Redesigning a minibinder for RimM

The target is the bacterial ribosome maturation factor RimM.

Target sequence: MKTKLFAIAKITKATGLKGAVGVRPLIRQFEDYVKNDLFVGFDPNLTSDVKLANKYGTEKKPQFHFEGFDSRDEAESMIGKTLFASITDKDPINLISPELIGSSVVTVSSDFVGKLVEMISLPNHEVYVISNNGKEVLIPVVPEFIHSVDIADKVISISPVEGLLD

Starting binder sequence: MSEEERKKEKVLKLLEEMKKNAEKFLEYAKRAVEEVKKGGLSFEEVEKKARYLMYGLETFVLQQARIAGRIEEVLQ

Backbone model:
């Protein structure tokens, strides 16, 4: 199974003198992915692996201490970088990849629905905003409705659903 | 056509869309209520109908909020 990096947080500040950093989550599922292999960098193609030593703070204001980053200067070197988690190509988080913006949305019967222009984050799932000639169709990103996504080809296939959700 | 008349026409279209969305959701909700009231459904079948209606409510609320934002833009 091929692996890739998915952005899960921004590093926003150095906290205290011990090298801890504050992070701003980029996804609602952030806590599910902090236990994956982690990487830090400005660009997903140019990162350094990191190992989480300790977690502090609250769900809204998480603070992390990474092994080897034990001084304020070392923590400050991370400010502005992105925290990435290693994921598989099959990971459900791929359904909300920012790379999907602009994708063609089709039904499993290959009927064109529109283009993905936005994602709205709700507490328990995301919603695709799909545009077709000025009209919007909103589809919850849940297994009942999303058949597949192809990030490389920028195609999203949705399953037939009851008419209310079309 | 004056600028004011163009704005009125845009607002009217947006209000009609809000009304249409509300009518569609109400019809769907009424159908779901009638189907459950008839009886003969398993709990799993009732659960599925309720879950799909919950998703419909979420999209309805989002649609209406987005339309309201567009009205605000027209009115400034």
């Amino acid at each position: 199974m091929k692996t890739k990096l998915f952005a899960i947080a921004k590093i926003t500040k150095a906290t205290g003198l011990k090298g801890a950093v504050g992070v701003r989550p980029l996804i609602r599922q952030f806590e599910d992915y902090v236990k994956n292999d982690l990487f830090v960098g400005f660009d997903p193609n140019l990162t350094s692996d990191v190992k989480l030593a300790n977690k502090y703070g609250t769900e809204k204001k998480p603070q992390f201490h990474f092994e080897g980053f034990d001084s304020r200067d070392e923590a400050e070197s991370m400010i502005g970088k992105t925290l990435f988690a290693s994921i598989t190509d099959k990971d459900p988080i791929n359904l909300i990849s920012p790379e999907l913006i602009g994708s063609s949305v089709v039904t499993v019967s290959s009927d064109f629905v529109g283009k993905l222009v936005e994602m709205i984050s709700l507490p328990n799932h995301e919603v695709y905003v799909i545009s077709n000639n000025g009209k919007e169709v909103l589809i919850p990103v849940v297994p009942e409705f999303i058949h597949s996504v192809d990030i490389a080809d920028k195609v999203i296939s949705i399953s037939p659903v009851e008419g209310l959700l079309d | 056509m004056s600028e004011e008349e163009r704005k009125k026409e845009k607002v009217l279209k947006l209000l009609e869309e809000m009304k249409k969305n509300a009518e569609k959701f109400l019809e769907y909700a009424k159908r779901a209520v009638e189907e459950v009231k008839k009886g003969g459904l398993s709990f799993e079948e009732v659960e599925k109908k309720a879950r799909y209606l919950m998703y419909g409510l979420e999209t309805f609320v989002l649609q209406q909020a987005r339309i309201a934002g567009r009205i605000e833009e027209v009115l400034q």

All structures here are models, and the effects on binding are computed estimates that no experiment has tested.

What happens with glutamate in place of Lys24 on the binder's first helix, plus tryptophan in place of Thr59 and valine in place of Leu62 on its second? Predicted affinity is far lower, and the starting design stays. Thr59 originally rests on the target's Leu138 and Pro140, and Leu62 on its Ile120, Leu122, Val127 and Leu138, while Lys24 has no steady partner. The variant cannot be placed reliably. Tryptophan may crowd this hydrophobic patch while valine underfills it, though the effects cannot be separated.

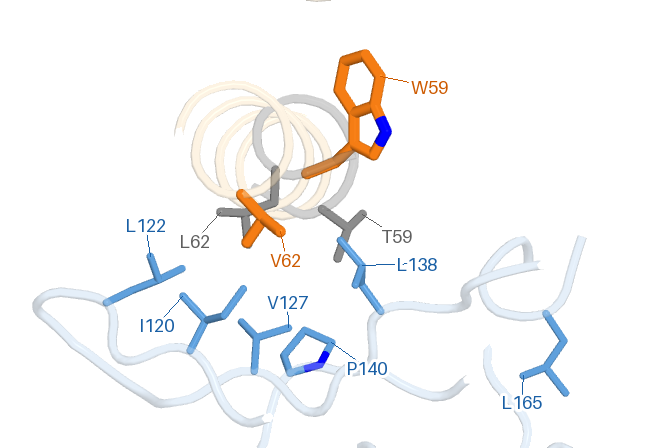
Valine in place of Leu62 and tryptophan in place of Thr59, with old side chains gray, new ones orange, and target residues, including Ile120, Leu138 and Pro140, blue. The close-ups each come from a single predicted structure, whose polar contacts are dashed; the discussion ignores those that don't recur across predictions.

How does the binder fare with asparagine in place of Lys24 and, on the second helix, tyrosine in place of Arg51 and isoleucine in place of Tyr55? It is about level by the score, so nothing is kept. Asn24 reaches the target's Gly163, position 51 loses a marginal contact with its Glu144, and Ile55 keeps the target's His125 and Pro140 but gives up Val142 and Phe145. The binder shifts, gaining contacts along its first helix and shedding others along its second, which may cancel out.

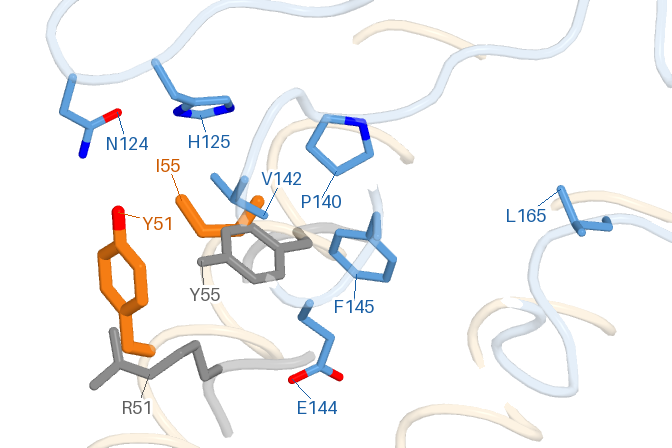
Isoleucine in place of Tyr55 and tyrosine in place of Arg51, with the target's His125, Pro140, Glu144 and Phe145.

What about phenylalanine in place of Lys24 and leucine in place of Tyr28 on the first helix, with arginine in place of Tyr52 on the second? This variant underperforms in silico and is dropped. Tyr52 had lain against the target's Glu144 and Phe145, while Tyr28 only grazed its Glu162. Lost aromatic packing could matter, but there is no dependable model of the new complex.

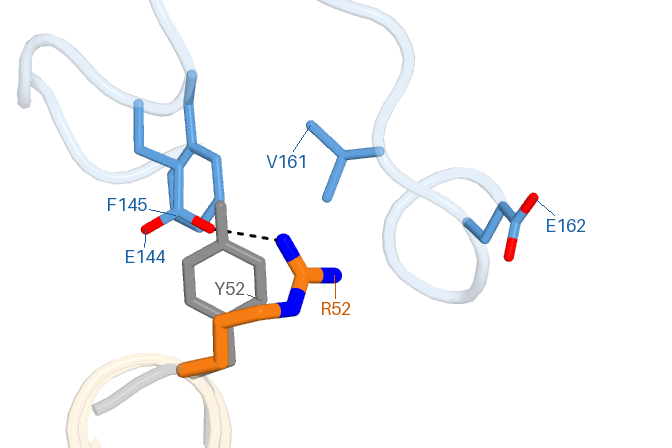
Arginine in place of Tyr52, with the target's Glu144 and Phe145.

What follows from asparagine in place of Lys24, now with alanine in place of Gly56 and histidine in place of Gln63 on the second helix? The binder is predicted to bind more tightly, and all three changes carry forward. Asn24 meets the target's Gly163 and Leu164. Ala56 grazes the target's Pro140 and Phe145, where glycine grazed Leu164. His63 preserves glutamine's packing against target Leu138 and adds a hydrogen bond to the backbone of target Glu136. The binder also shifts, bringing Tyr28 onto the target's Phe145 and Val161 as Tyr52 and Tyr55 leave that phenylalanine. Engaging the first helix may help, but no single change can claim the gain.

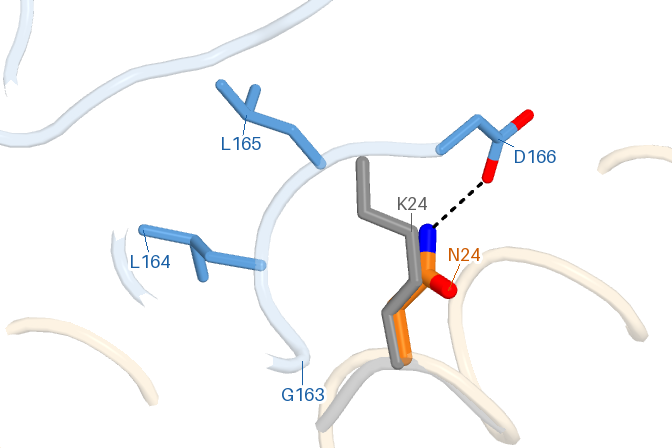
Asparagine in place of Lys24 near the target's Gly163 and Leu164, with the old binder laid onto the new pose.

How does this design respond to tyrosine in place of Asn24, lysine in place of Tyr52 and tryptophan in place of Thr59? The result is far inferior by the score and is discarded. In the best design so far, Tyr52 touches the target's Val142 and Glu144, and Thr59 hydrogen-bonds to its His125 amid Val127, Leu138 and Pro140. The variant has no trustworthy placement, and bulky tryptophan is again a suspect.

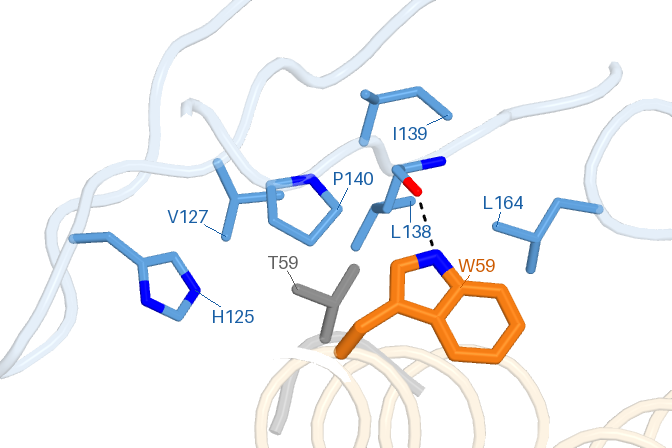
Tryptophan in place of Thr59, with the target's His125, Val127, Leu138 and Pro140.

What comes of phenylalanine in place of Tyr28, leucine in place of Tyr55 and glutamine in place of His63? Predicted affinity is lower, so none is retained. Lacking the hydroxyl, Phe28 loses a hydrogen bond to target Glu144 and moves from the target's Phe145 and Val161 to its Glu162, Gly163 and Leu164. Leu55 trades the target's His125, Pro140 and Val142 for Phe145, and Gln63 lacks histidine's backbone hydrogen bond. These lost polar links plausibly contribute.

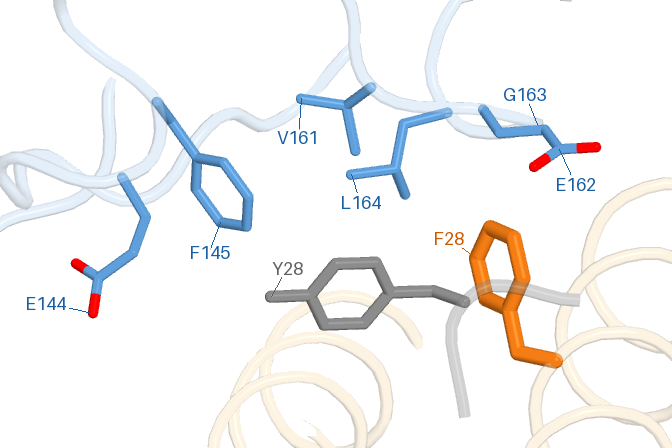
Phenylalanine in place of Tyr28, with the target's Glu144, Phe145 and Val161 through Leu164.

Suppose the binder takes arginine in place of Lys20 on the first helix, with lysine in place of both Thr59 and Arg66 on the second: what then? It is predicted to bind far more weakly and is set aside. Lys20 had touched target Asp166, and Arg66 had formed salt bridges with the target's Glu118 and Glu136. No reliable complex emerges. Two changes conserve charge, whereas Lys59 would bring a charge among hydrophobic side chains, making it the likeliest cause.

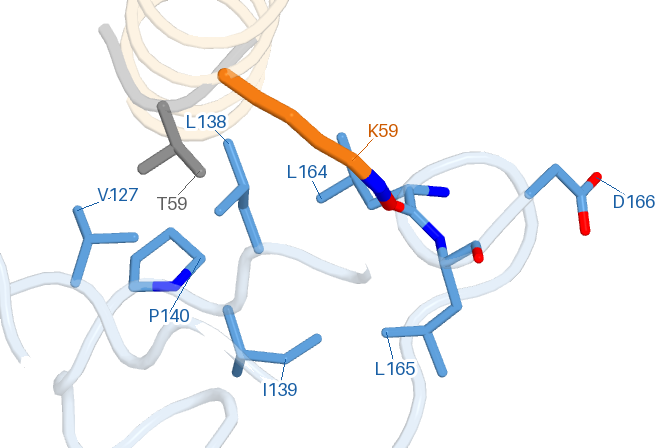
Lysine in place of Thr59, with the target's Val127, Leu138 and Pro140.

Where do asparagine in place of Tyr55, tyrosine in place of Thr59 and valine in place of Arg66 lead? The variant underperforms greatly in silico and is not kept. Its position on the target is uncertain, but valine cannot reproduce arginine's salt bridges, asparagine offers less packing surface than Tyr55, and a ring may not fit where threonine sat.

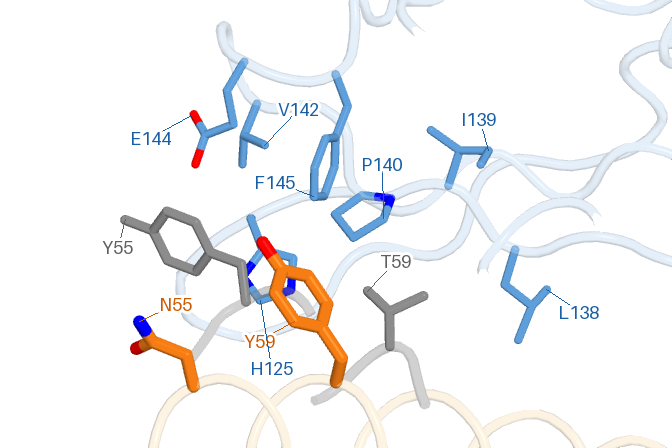
Tyrosine in place of Thr59 and asparagine in place of Tyr55, with the target's His125, Leu138, Pro140 and Val142.

What does lysine in place of Glu27, on the first helix, do alone? Predicted affinity is higher, and the change is kept. Glutamate touched the target's Gly163, in an acidic loop. Lysine holds that contact and forms salt bridges with the target's Glu162 and Asp166, while binder Asn24 also reaches that aspartate. This round isolates one change, and the likely reason is that charge repulsion becomes attraction.

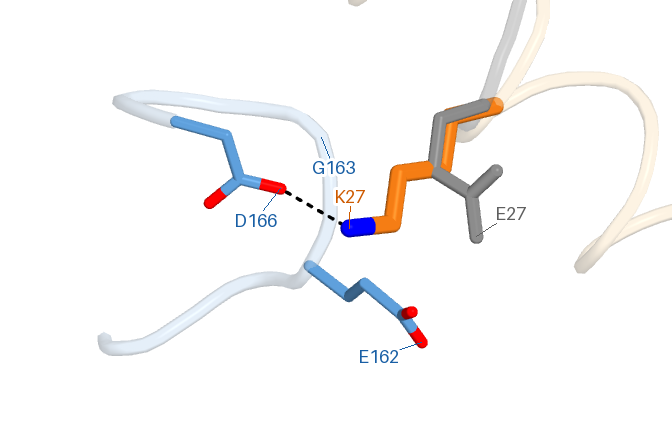
Lysine in place of Glu27, with the target's Glu162, Gly163 and Asp166.

What is the effect of aspartate in place of Glu17 and isoleucine in place of Lys19, both on the first helix, with asparagine in place of Tyr52? The combination is superior by the score and becomes the best design so far. Position 17 still only brushes target Lys135, and position 19 has no steady partner either way. Asn52 keeps target Glu144 but releases Val142. The contacts do not explain the gain, though they suggest that position 52 needs no ring.

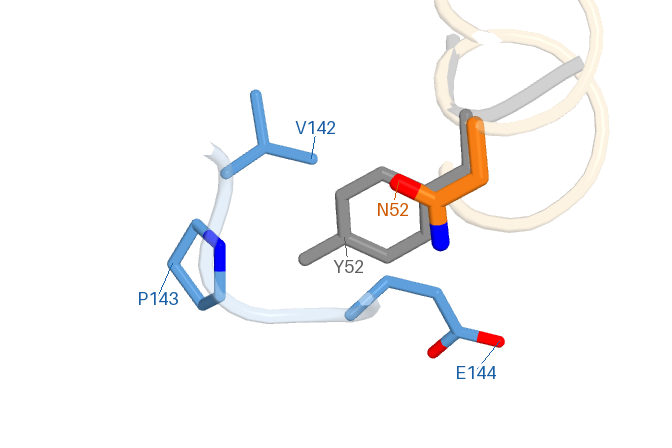
Asparagine in place of Tyr52, with the target's Val142, Pro143 and Glu144.

How about glutamate in place of both Lys10 and Lys20, with arginine in place of Lys30, all on the first helix? Predicted affinity is essentially unchanged, and the changes are left behind. Positions 10 and 30 make no lasting target contact. Glu20 exchanges lysine's hydrogen bond to the backbone of target Asp166 for a salt bridge with target Lys135, perhaps an even trade.

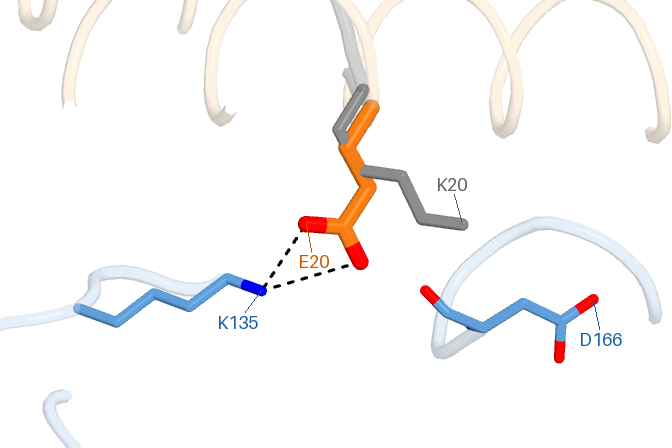
Glutamate in place of Lys20, with the target's Lys135 and Asp166.

What if the second helix carries tyrosine in place of His63, valine in place of Arg66 and tyrosine in place of Arg70? Binding is predicted to be much weaker, so the old residues stay. His63 had rested on target Leu138, both arginines had paired with target Glu136, and Arg66 also with target Glu118. The variant finds no convincing fit, possibly because it removes the positive charges facing these acidic residues.

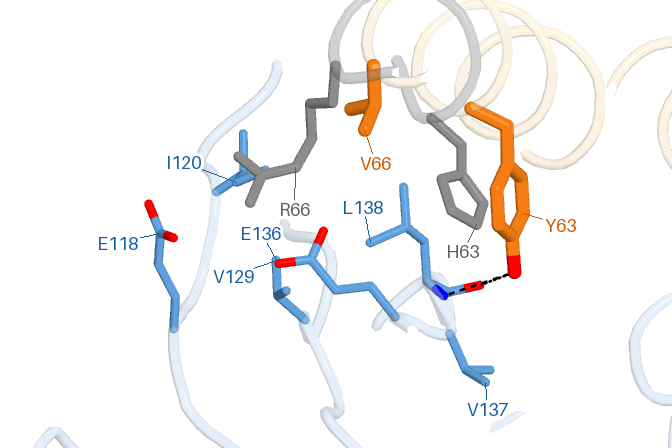
Tyrosine in place of His63 and valine in place of Arg66, with the target's Glu118, Glu136 and Leu138.

How does leucine in place of Glu58, on the second helix, fare by itself? It is inferior by the score and is not adopted. Both side chains lie against target His125, but only glutamate hydrogen-bonds to it. A new hydrogen bond from binder Asn52 to target Glu144 apparently does not compensate, suggesting that this histidine prefers a polar partner here.

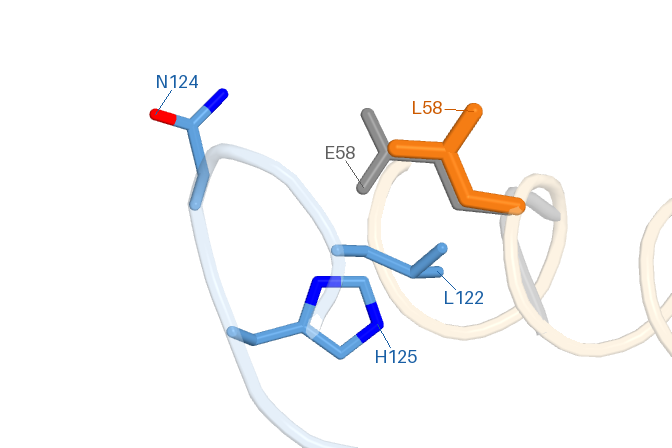
Leucine in place of Glu58, with the target's Leu122, Asn124 and His125.

What results from arginine in place of Asn24 and tyrosine in place of both Lys27 and Thr59? Predicted affinity falls sharply, and the variant is dropped. Its contacts cannot be modeled with confidence. Tyr27 would forfeit lysine's salt bridges, Arg24 may be too long for asparagine's place beside the target's Gly163 and Asp166, and Tyr59 may crowd the hydrophobic patch.

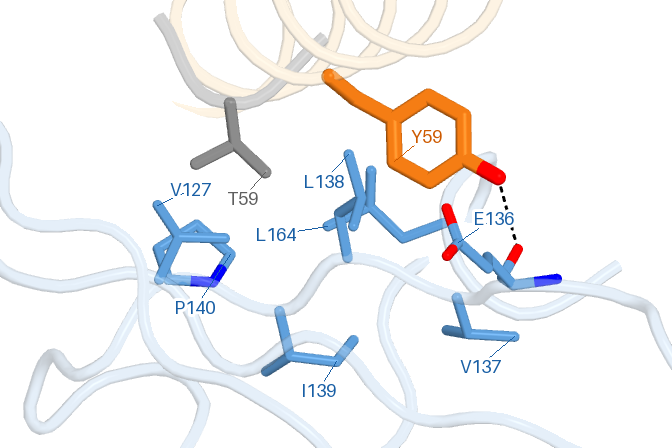
Tyrosine in place of Thr59, with the target's Val127, Leu138 and Pro140.

And what of leucine in place of Asn24, phenylalanine in place of Asn52 and serine in place of Glu58? This set is far inferior by the score and goes no further. Leu24 keeps target Gly163 but swaps Asp166 for Leu164. Phe52 adds the target's Phe145 and Val161, and Ser58 still hydrogen-bonds to target His125 without packing against it. Meanwhile, binder Lys27 loses its salt bridge to target Asp166, and binder Tyr28 leaves target Phe145. The new hydrophobic contacts may displace more valuable ones.

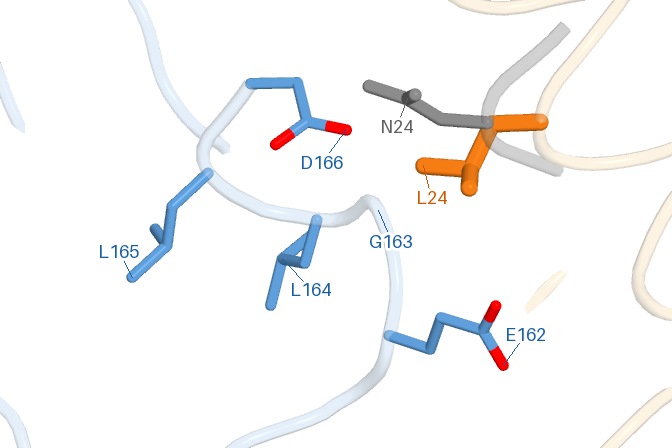
Leucine in place of Asn24, with the target's Glu162 through Asp166.

What happens with asparagine in place of Arg31 on the first helix, serine in place of Glu58 and tyrosine in place of Thr59? The design underperforms by a wide margin in silico and is discarded. Arg31 had leaned on target Glu162, and the other two had hydrogen-bonded to target His125. No dependable arrangement is found, as in every round that enlarges position 59.

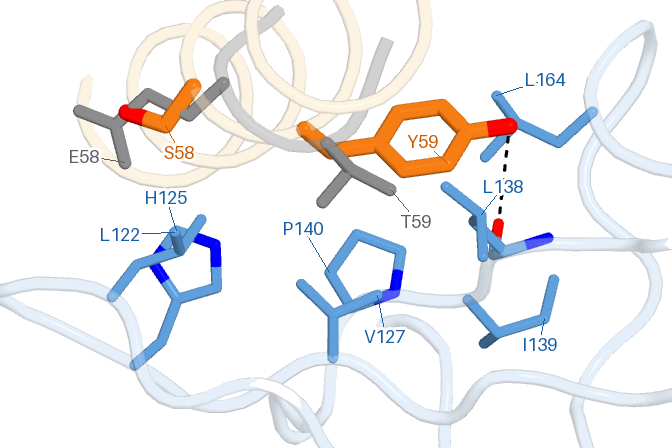
Tyrosine in place of Thr59 and serine in place of Glu58, with the target's His125, Val127 and Leu138.

What do arginine in place of Lys13 on the first helix, and serine in place of Lys48 and lysine in place of Ala65 on the second, bring? The variant outperforms the best design so far in silico, and all three changes are kept. None of these positions touches the target steadily before or after, so direct contacts leave the gain unexplained.

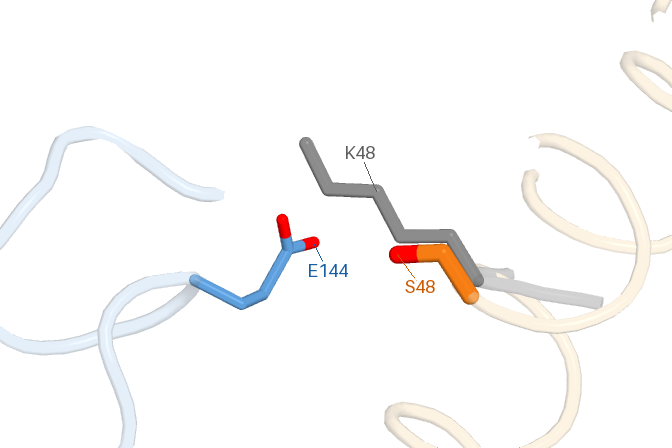
Serine in place of Lys48, with the target's Glu144.

That design is the best overall, with a confidently modeled interface and a predicted affinity far above that of the start. It carries Arg13, Asp17, Ile19, Asn24, Lys27, Ser48, Asn52, Ala56, His63 and Lys65.

Final binder sequence: MSEEERKKEKVLRLLEDMIKNAENFLKYAKRAVEEVKKGGLSFEEVESKARNLMYALETFVLHQKRIAGRIEEVLQ

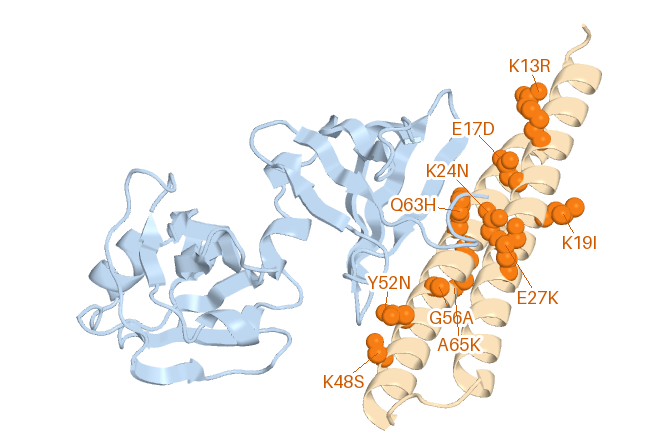
The whole final complex, with the target pale blue, the binder pale orange and side chains that differ from the start as orange spheres.

On the binder's second helix, the predictions favor compact Thr59 and hydrophobic Leu62 over the target's patch around Val127 and Leu138, with His63 alongside. Around them, they favor aromatic Tyr55 and hydrogen-bonding Glu58 at target His125, small polar Asn52 at target Glu144, and positive Arg66 facing the target's Glu118 and Glu136.

On the first helix, they favor polar and positive side chains, namely Lys20, Asn24, Lys27 and Arg31, along the target's acidic loop from Glu162 to Asp166. Tyr28 offers a ring to target Phe145 and a hydroxyl to target Glu144, and Asp17 pairs with target Lys135 in the final model.

The predictions argue against large or charged residues at binder position 59, an acid at 27, leucine at 58, and giving up Arg66. Only the preferences at 27 and 58 rest on single changes; the others are inferred from combined changes and modeled contacts.